Engineer: Let's start with the sequences. The target is nitrogen regulation protein C from Dermatophilus congolensis, possibly only one domain of it.
Target: MTVIKVGLVDDQELFTSGLALIVDSQKDLAACWQARNGREALDCQAATRADVTLMDVRMPVMNGLQAIKRWFGGRVIVLTTFDDEDYLTEALAHGASGFLVKDSAPRDILAAVRTVHAGDAVISPRSTRQLLARVQPVLRSSTGVAQATQRVGLTAREVEVLTLVASGLSNAEIAEKLWISLPTVKTHVSQVFHKTGSRDRVQAVLWACAHGVITRDKLLKELMLATDVPL
The binder is a 78-residue minibinder, and this is the first incumbent.
Starting binder: SSSSVKRFTFTFDDDDGNKGEVVLFLDKSGNAQVFYLRKSDDDDFYDLEYFAEFKNLKESEVGEIARAVVEFVRRRLR

Folding the sequences together gives this model.
Amino acid sequence: MTVIKVGLVDDQELFTSGLALIVDSQKDLAACWQARNGREALDCQAATRADVTLMDVRMPVMNGLQAIKRWFGGRVIVLTTFDDEDYLTEALAHGASGFLVKDSAPRDILAAVRTVHAGDAVISPRSTRQLLARVQPVLRSSTGVAQATQRVGLTAREVEVLTLVASGLSNAEIAEKLWISLPTVKTHVSQVFHKTGSRDRVQAVLWACAHGVITRDKLLKELMLATDVPL
Amino acid sequence: SSSSVKRFTFTFDDDDGNKGEVVLFLDKSGNAQVFYLRKSDDDDFYDLEYFAEFKNLKESEVGEIARAVVEFVRRRLR
């Protein structure tokens, strides 16, 4: 049985101790290291690769944003006590796969770890509102969108798949909507990620928004679905 | 931990005879996190039943808090 290795990064030892207990109490999770700042986190990650890391933003020595810019070998969920607008947009742009407030219930934090490990993204409802306030509307002509997608080599089918990914559909839902097999959808999704330079679904959605493939309203819907996990 | 956080563990039987644990972490400033964990049907795993935070907690008060958490959870489960 393969367990999800979880890294914990926060300068408050009380918080990381509690999270380690919660993580270790779950049969599918294991806390593999704890770090007190971004430098320690990078050192720990180099020594033992965590699959998912819960990382506080505001820390001494090296803050979470600086650590995310250098991150490798796993996914990052940002935790913060406030939805800081400067950190949210920049953290997601540099590859964070989720953004939650630290006062989230432990059950919600654990669910986010599992969601991010499965290749999806997660953001709290509170952080969703701040992300939406900072996402610039992208008004592009149909010609501008076609140029962007052609420039990176997306086929017409791949553009269609990207549009559905960015609209919040799962791979299974895309397969159903397009009447194609799930393995075929996975192949298309993999090619879309490769061609757009996207390491994961969140980056592909952001690419689609930045190049006008999806509107702000659709990005809003996708982010609200990603944070809609009951207690 | 060897640094600034102390861990306290209290075991209790719930009303159904299942084993439960209250785990409390206390830092030097009196901030505490308290977890009520119930042992699952799989003896190796626990379900989180309750979580609370406290401020200005003295180490001498830890036992009272643990008992209060047990009573609170028991009342909610009835």
């Amino acid at each position: 049985m393969t367990v999800i290795k979880v890294g914990l990064v926060d300068d408050q030892e009380l918080f990381t101790s509690g999270l380690a207990l919660i993580v270790d109490s779950q049969k599918d999770l294991a806390a593999c290291w704890q770090a007190r700042n971004g430098r320690e986190a990078l050192d720990c990650q180099a020594a033992t690769r965590a699959d998912v890391t819960l990382m506080d933003v505001r820390m001494p020595v090296m803050n979470g944003l600086q650590a995310i810019k250098r991150w490798f070998g796993g996914r990052v969920i940002v935790l913060t006590t406030f939805d800081d607008e400067d950190y949210l947009t920049e953290a997601l742009a540099h590859g964070a796969s989720g953004f939650l407030v630290k006062d989230s219930a432990p059950r919600d934090i654990l669910a986010a770890v599992r969601t991010v490990h499965a290749g999806d993204a997660v953001i709290s409802p509170r952080s969703t509102r701040q992300l939406l306030a900072r996402v610039q509307p992208v008004l592009r002509s149909s010609t501008g969108v076609a140029q962007a997608t052609q420039r990176v080599g997306l086929t017409a089918r791949e553009v269609e798949v990207l549009t559905l990914v960015a609209s919040g559909l799962s791979n299974a839902e895309i397969a159903e909507k397009l009447w194609i097999s799930l393995p075929t959808v996975k192949t298309h999704v993999s090619q879309v990620f490769h061609k757009t330079g996207s390491r994961d679904r969140v980056q592909a959605v952001l690419w689609a928004c930045a190049h006008g493939v999806i509107t702000r309203d659709k990005l809003l819907k996708e982010l609200m679905l990603a944070t809609d996990v009951p207690l | 931990s060897s640094s600034s956080v102390k861990r306290f563990t209290f075991t209790f039987d719930d009303d159904d005879g299942n084993k439960g644990e209250v785990v409390l972490f206390l830092d030097k400033s009196g901030n505490a996190q308290v977890f009520y964990l119930r042992k699952s049907d799989d003896d190796d795993f626990y379900d989180l039943e309750y979580f609370a935070e406290f401020k200005n907690l003295k180490e001498s008060e830890v036992g009272e808090i643990a008992r209060a958490v047990v009573e609170f959870v028991r009342r909610r489960l009835r």
Where does it sit?

Analyst: Mostly on target helices, against E13, L14, S17, G18, L21, I22, S25 and P106, with the loop residues Q26 and K27 at one edge. The middle of that surface is largely nonpolar. The binder covers it with strands: V23, F25, Q33, F35, L37 and L48 pack there, and F51 also meets P106. At one end, the binder's S3 and S4 hydrogen-bond to the target's E13, beside V5. At the other, F45 lies on Q26 and K27, and Y46 pairs backbone to backbone with S25. All of this, structures and binding effects alike, is computed, not measured.

Engineer: The first candidate carries S1H/V23I/F45E/Y46H. How does it compare?

Analyst: It is less likely to bind, by the model, so the incumbent stays. V23 touches the target's L21, F45 covers Q26 and K27, and S1 has no steady contact. The replacements' contacts are not resolved with confidence. E45 near the positive K27 looks reasonable on charge, so the contacts don't explain the loss, and four mutations together leave no single culprit.

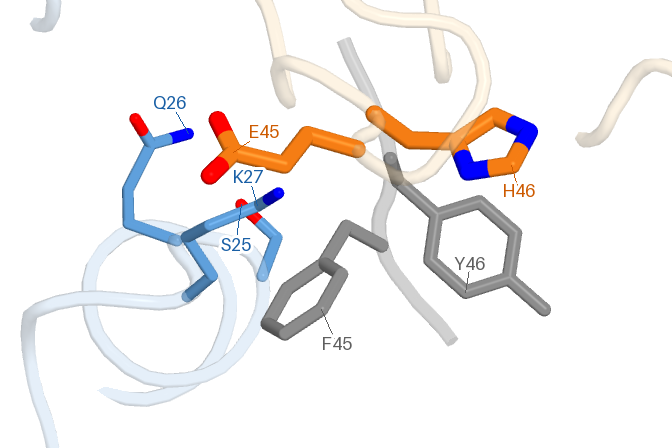
Close-up of F45E and Y46H laid onto the earlier design's pose, with old side chains gray, new ones orange, and the target's S25, Q26 and K27 blue. Only one of the repeated predictions is pictured each time, with dashes for its possible hydrogen bonds; the description keeps to bonds found in a majority of the models.

Engineer: Next is A32L alone, on strand 3.

Analyst: Predicted affinity falls, and the incumbent is kept. A32 only grazes the target's L14. Leucine is also nonpolar, so size is the likelier problem: the larger side chain may crowd a tight spot. That is an inference, since the model doesn't place L32 reliably.

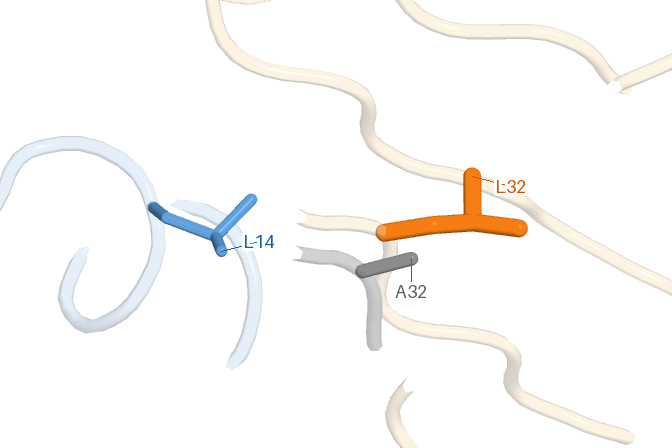
Close-up of A32L beside the target's L14.

Engineer: And Q33L, one residue along?

Analyst: This mutation is computed to be unfavorable, and the incumbent stands. Q33 lies against the target's L14, where a nonpolar leucine might seem a natural match. The new contacts are too uncertain to say why it isn't one here.

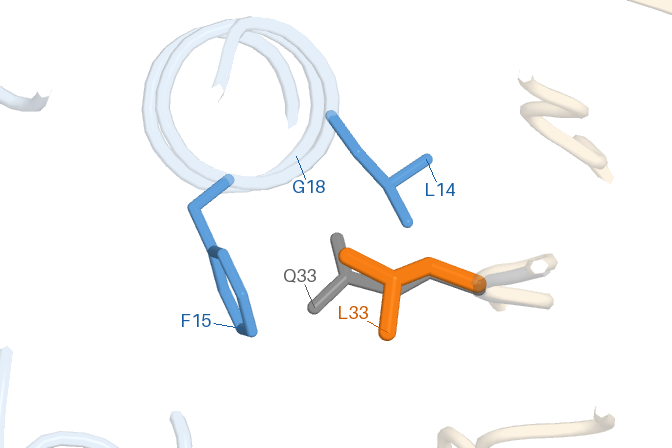
Close-up of Q33L near the target's L14, F15 and G18.

Engineer: Now V23K/N31D/F35N/Y46F, spread over three strands.

Analyst: The combination is predicted to be damaging and is dropped. V23 meets the target's L21, and F35 covers G18, L21 and I22. K23 and N35 would set a charge and a polar group against that nonpolar patch, which probably costs binding in the model. Y46 pairs through its backbone, which phenylalanine also has, so Y46F is harder to judge. No mutation is tested separately.

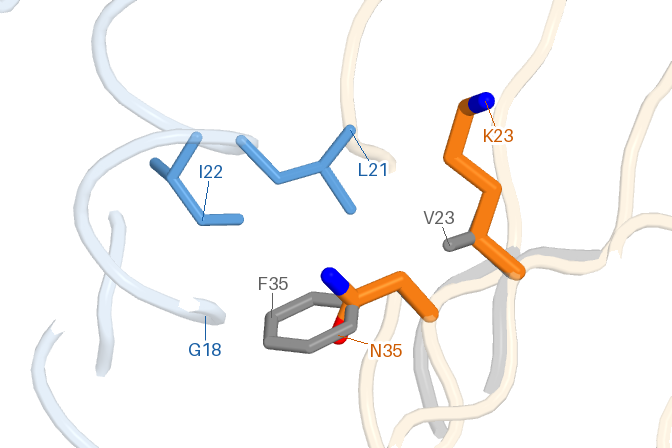
Close-up of V23K and F35N laid onto the earlier design's pose, near the target's G18, L21 and I22.

Engineer: What about Q33E/F35E/D42P/L48M?

Analyst: Binding is predicted to diminish, so nothing carries forward. Two of these mutations bring negative charge to strand 3, where Q33 and F35 face the target's L14, G18, L21 and I22. Charge suits such a surface poorly, a plausible reason for the result. L48M, opposite I22 and P106, and D42P, away from any steady contact, can't be judged separately.

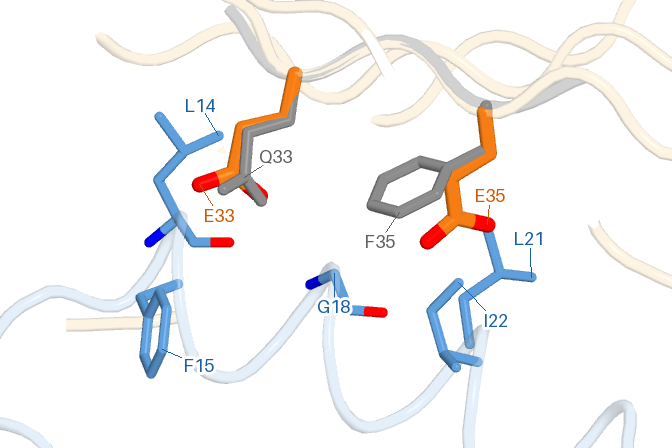
Close-up of Q33E and F35E laid onto the earlier design's pose, near the target's L14, F15, G18, L21 and I22.

Engineer: S1T/R7D/Q33R/F35M changes the same strand differently.

Analyst: By the model, this candidate too is less likely to bind than the incumbent, which remains. M35 is nonpolar but lacks the aromatic ring that covers the target's G18, L21 and I22. R33 puts a positive charge by L14, which may be unwelcome. R7 makes only a slight contact with L21, S1 none that is steady, and the effects can't be separated.

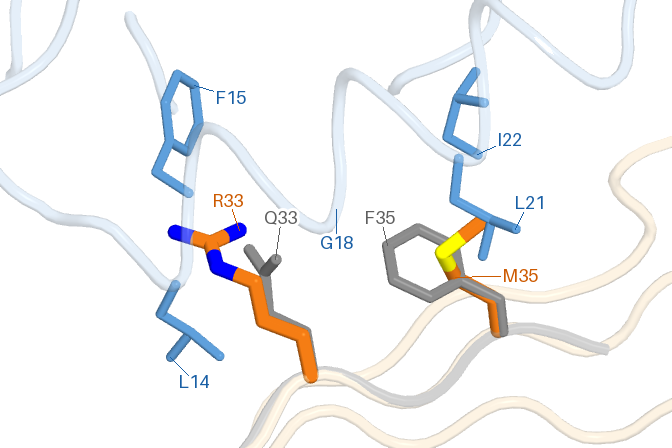
Close-up of Q33R and F35M laid onto the earlier design's pose, near the target's L14, F15, G18, L21 and I22.

Engineer: Then S4H by itself, in the loop near the N-terminus.

Analyst: It is predicted to be tolerated: about level with the incumbent, which stays because there is no gain. S4 hydrogen-bonds to the target's E13 through its backbone and also through its side chain. Histidine is polar too and may partly stand in, though its contacts are not confidently modelled.

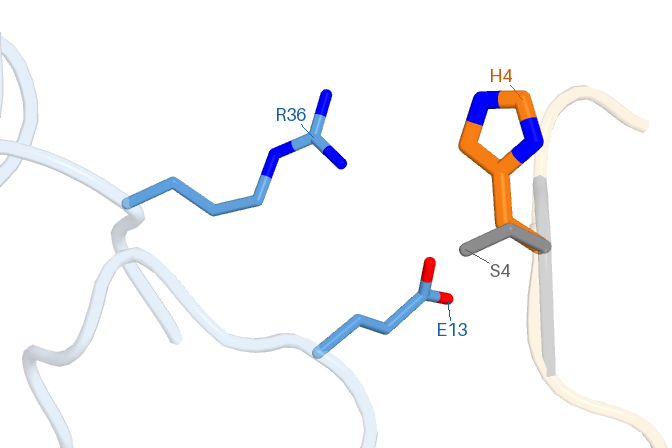
Close-up of S4H near the target's E13 and R36.

Engineer: F25V, on strand 2?

Analyst: Unfavorable, according to the prediction, and not carried forward. F25 spreads over the target's S17, G18 and L21. Valine is nonpolar but much smaller, so it probably fills less of that space.

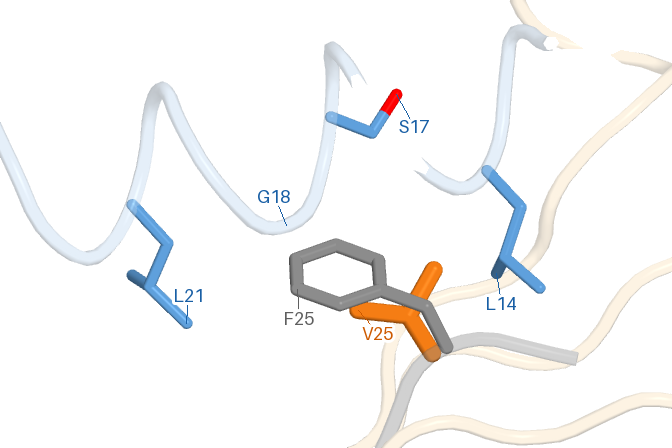
Close-up of F25V near the target's L14, S17, G18 and L21.

Engineer: A32F/F35G/L37N changes three positions on strand 3.

Analyst: The model expects weaker binding, and the incumbent holds. F35 and L37 both rest on the target's L21, and F35 reaches G18 and I22 as well. Glycine has no side chain to offer and asparagine is polar, so lost nonpolar cover is a likely factor. F32's share remains unknown.

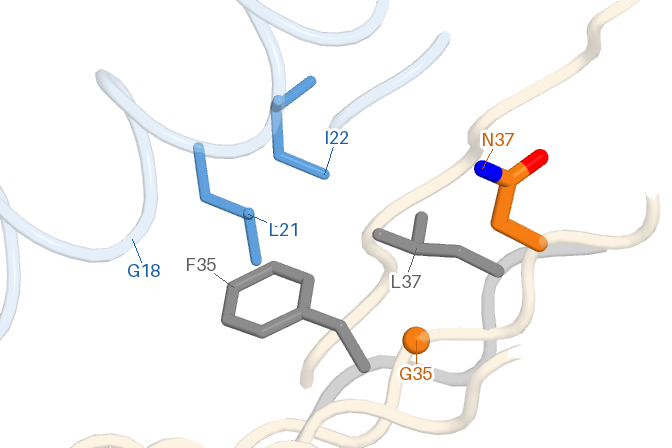
Close-up of F35G and L37N laid onto the earlier design's pose, near the target's G18, L21 and I22.

Engineer: Does F35L, on its own, tell us more about that position?

Analyst: Yes: predicted affinity falls with this one mutation, and F35 is retained. Leucine keeps the nonpolar character but gives up the ring that lies over the target's G18, L21 and I22. The aromatic surface itself therefore seems to matter, an inference that fits the N, E, M and G variants as well.

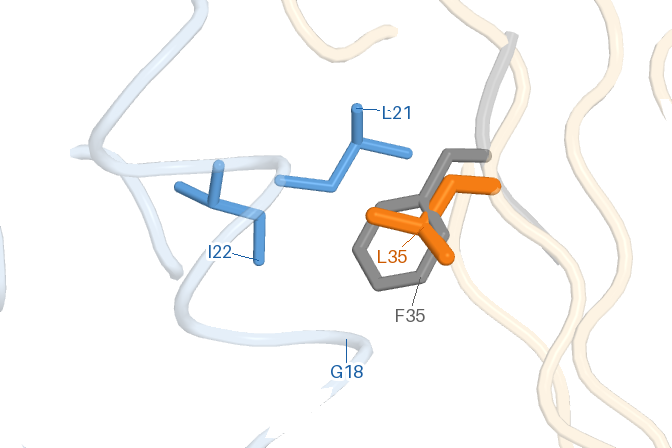
Close-up of F35L near the target's G18, L21 and I22.

Engineer: Next, S3V/R7E/L26V/L48E.

Analyst: This set is predicted to be damaging, and the incumbent is unchanged. S3 hydrogen-bonds to the target's E13, and L48 packs against I22 and P106. A charged E48 facing those nonpolar residues is one probable cost. R7 and L26 have only marginal contacts, and the four effects stay entangled.

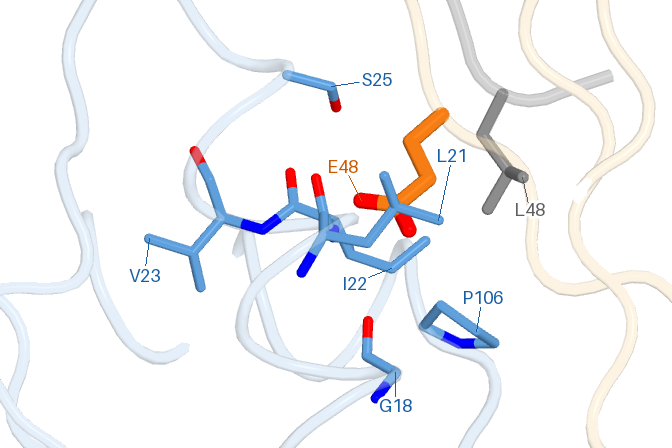
Close-up of L48E laid onto the earlier design's pose, near the target's G18, L21, I22, V23, S25 and P106.

Engineer: D15A/F25L/L48V trims three side chains.

Analyst: The trio is predicted to boost binding, and it becomes the incumbent. Direct packing shrinks: L25 keeps S17 but not G18 or L21, and V48 keeps P106 but not I22. Elsewhere, the binder's D44 forms a salt bridge with the target's K27, Y46 adds a backbone hydrogen bond to Q26, and Y50 replaces F51 against P106. Perhaps these gains outweigh the thinner packing. The credit belongs to the group, and A15 has no steady contact.

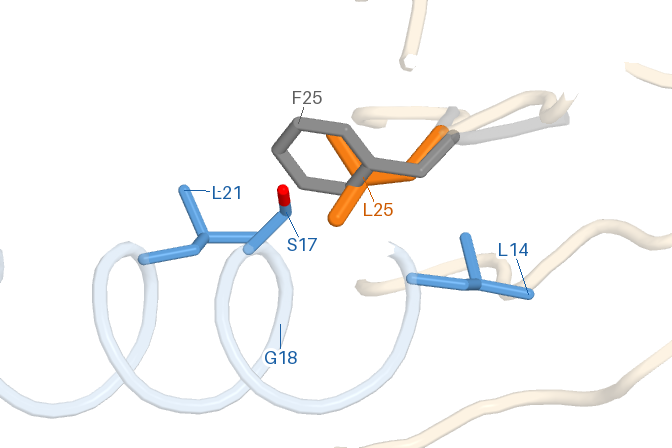
Close-up of F25L near the target's L14, S17, G18 and L21.

Engineer: On that background, F45N alone?

Analyst: Predicted affinity rises, and N45 is carried forward. In this incumbent, F45 packs against the target's Q26. N45 keeps that contact, and its side chain adds a hydrogen bond to the backbone of K27. The D44 salt bridge with K27 disappears, yet the balance is favorable. A polar side chain plausibly suits this polar edge.

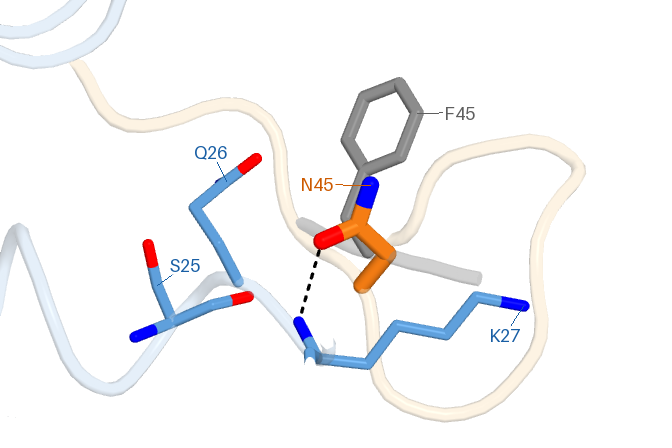
Close-up of F45N near the target's S25, Q26 and K27.

Engineer: R7F, on strand 1?

Analyst: It is computed to be strongly unfavorable, far worse than the incumbent, which stays. The contacts don't explain this: R7 scarcely reaches the target's L21, while F7 actually gains packing against S17. An added contact is no guarantee of better predicted binding.

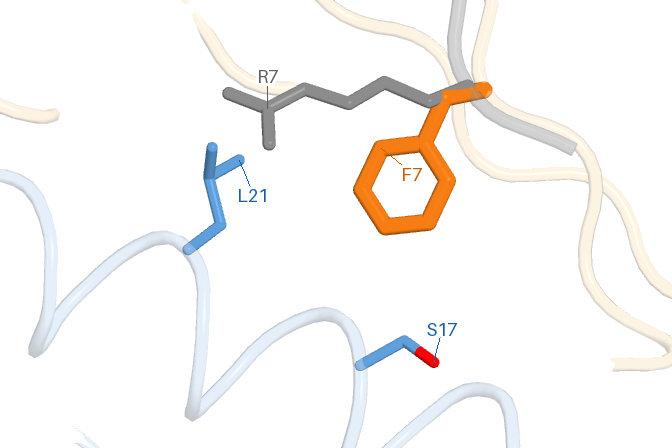
Close-up of R7F near the target's S17 and L21.

Engineer: Now N18R/Q33M/Y46W/K55R.

Analyst: The candidate is more likely to bind, by the model, and becomes the incumbent. M33 keeps the target's L14 and adds F15. W46 retains the backbone bonds to S25 and Q26, and its side chain now packs on S25. The extra nonpolar and aromatic surface may help, but R18 and R55 touch nothing steadily and the four arrive together, so no one mutation earns the credit.

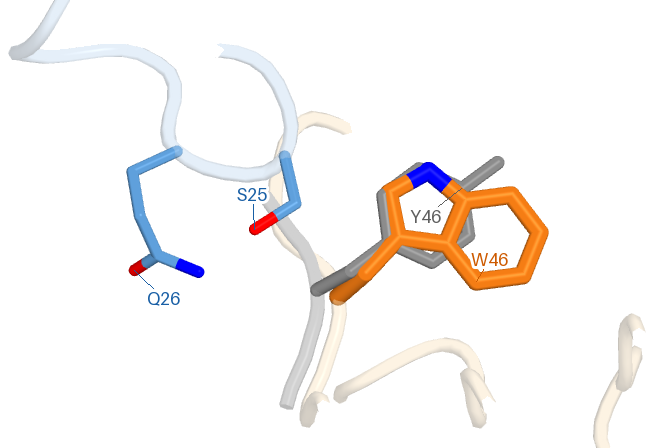
Close-up of Y46W, with the old binder laid onto the new pose, near the target's S25 and Q26.

Engineer: And A32Q/E53R/L57A/R76M?

Analyst: Binding is predicted to diminish, so all four are left out. Q32 still only brushes the target's L14, R53 finds a faint contact with Q12, and positions 57 and 76 have no steady contact. The binder shifts on the target, and its E49 gains a salt bridge with R107. None of that accounts for the loss.

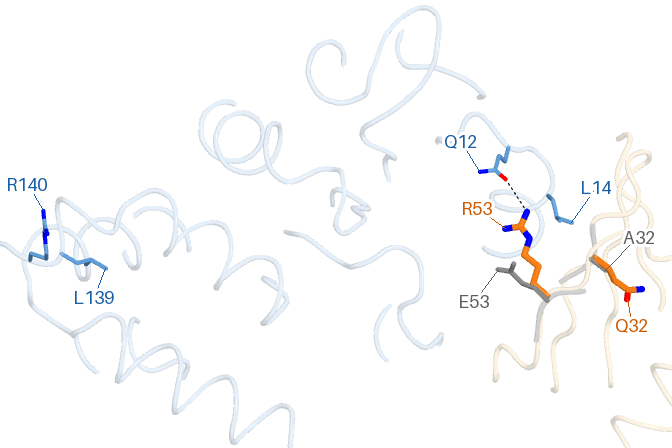
Close-up of A32Q and E53R near the target's Q12, L14, L139 and R140.

Engineer: D44E/Y50L/E71V?

Analyst: This combination is predicted to be advantageous and replaces the incumbent. D44 lies against the target's K27; E44 does too, and adds a salt bridge. Opposite charges, with glutamate's longer side chain, may favor that link. L50, by contrast, nearly loses P106, and V71 has no steady contact. The binder also shifts, so the gain can't be pinned on E44.

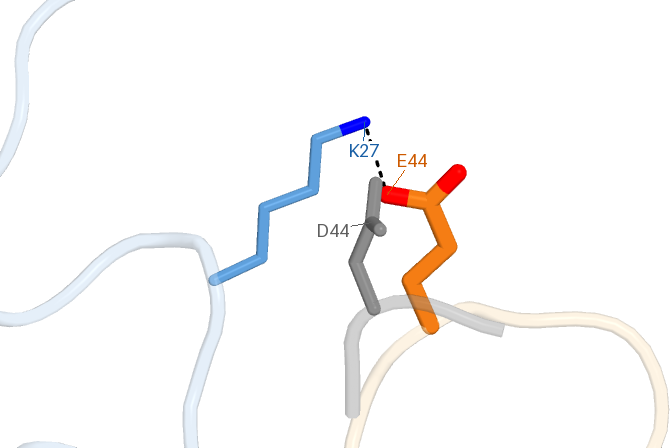
Close-up of D44E near the target's K27.

Engineer: Which design finishes as the overall best?

Analyst: That last one, which is predicted to bind far better than the starting design.
Final binder: SSSSVKRFTFTFDDADGRKGEVVLLLDKSGNAMVFYLRKSDDDENWDVELFAEFRNLKESEVGEIARAVVVFVRRRLR

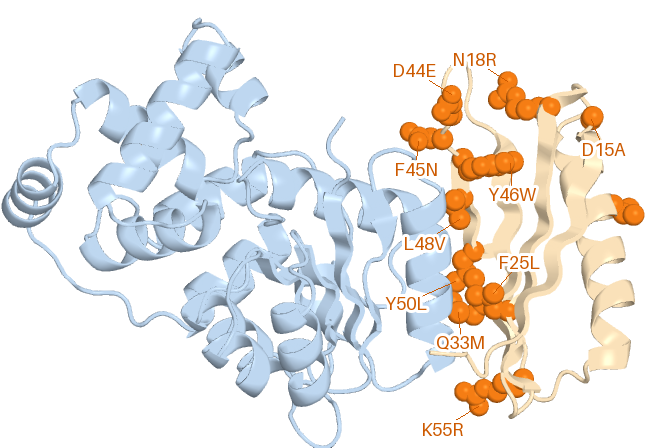
The whole final complex, with the target pale blue, the binder pale orange, and the side chains that differ from the start shown as orange spheres.

Engineer: So what does this target want from a binder?

Analyst: The predictions favor a nonpolar center with polar ends. In the center, F35 is the clearest requirement: it covers the target's G18, L21 and I22, and every replacement tried there scores worse, leucine even on its own. V23 sits beside it on L21, and both candidates that change it lose, though always in company.

Around that core, size needs care. At position 25, valine alone is unfavorable, while leucine belongs to a winning group. At 48, valine does too, whereas methionine and glutamate appear in losing ones. At 33, leucine alone fails on the starting background, yet methionine joins a later gain, so nonpolar character by itself isn't enough. A32 is best left small: leucine alone is predicted to hurt.

At the loop edge, N45 has the firmest support, as a single mutation that bonds to K27's backbone. E44 and W46 look suitable for K27 and S25, but each comes with other changes. At the far end, S3 and S4 supply hydrogen bonds to E13, and histidine is tolerated at 4.

The predictions advise against charge facing L14, L21 or I22, and against replacing R7: phenylalanine there is strongly unfavorable, for reasons the contacts don't reveal. Whether any of these designs really binds remains unknown.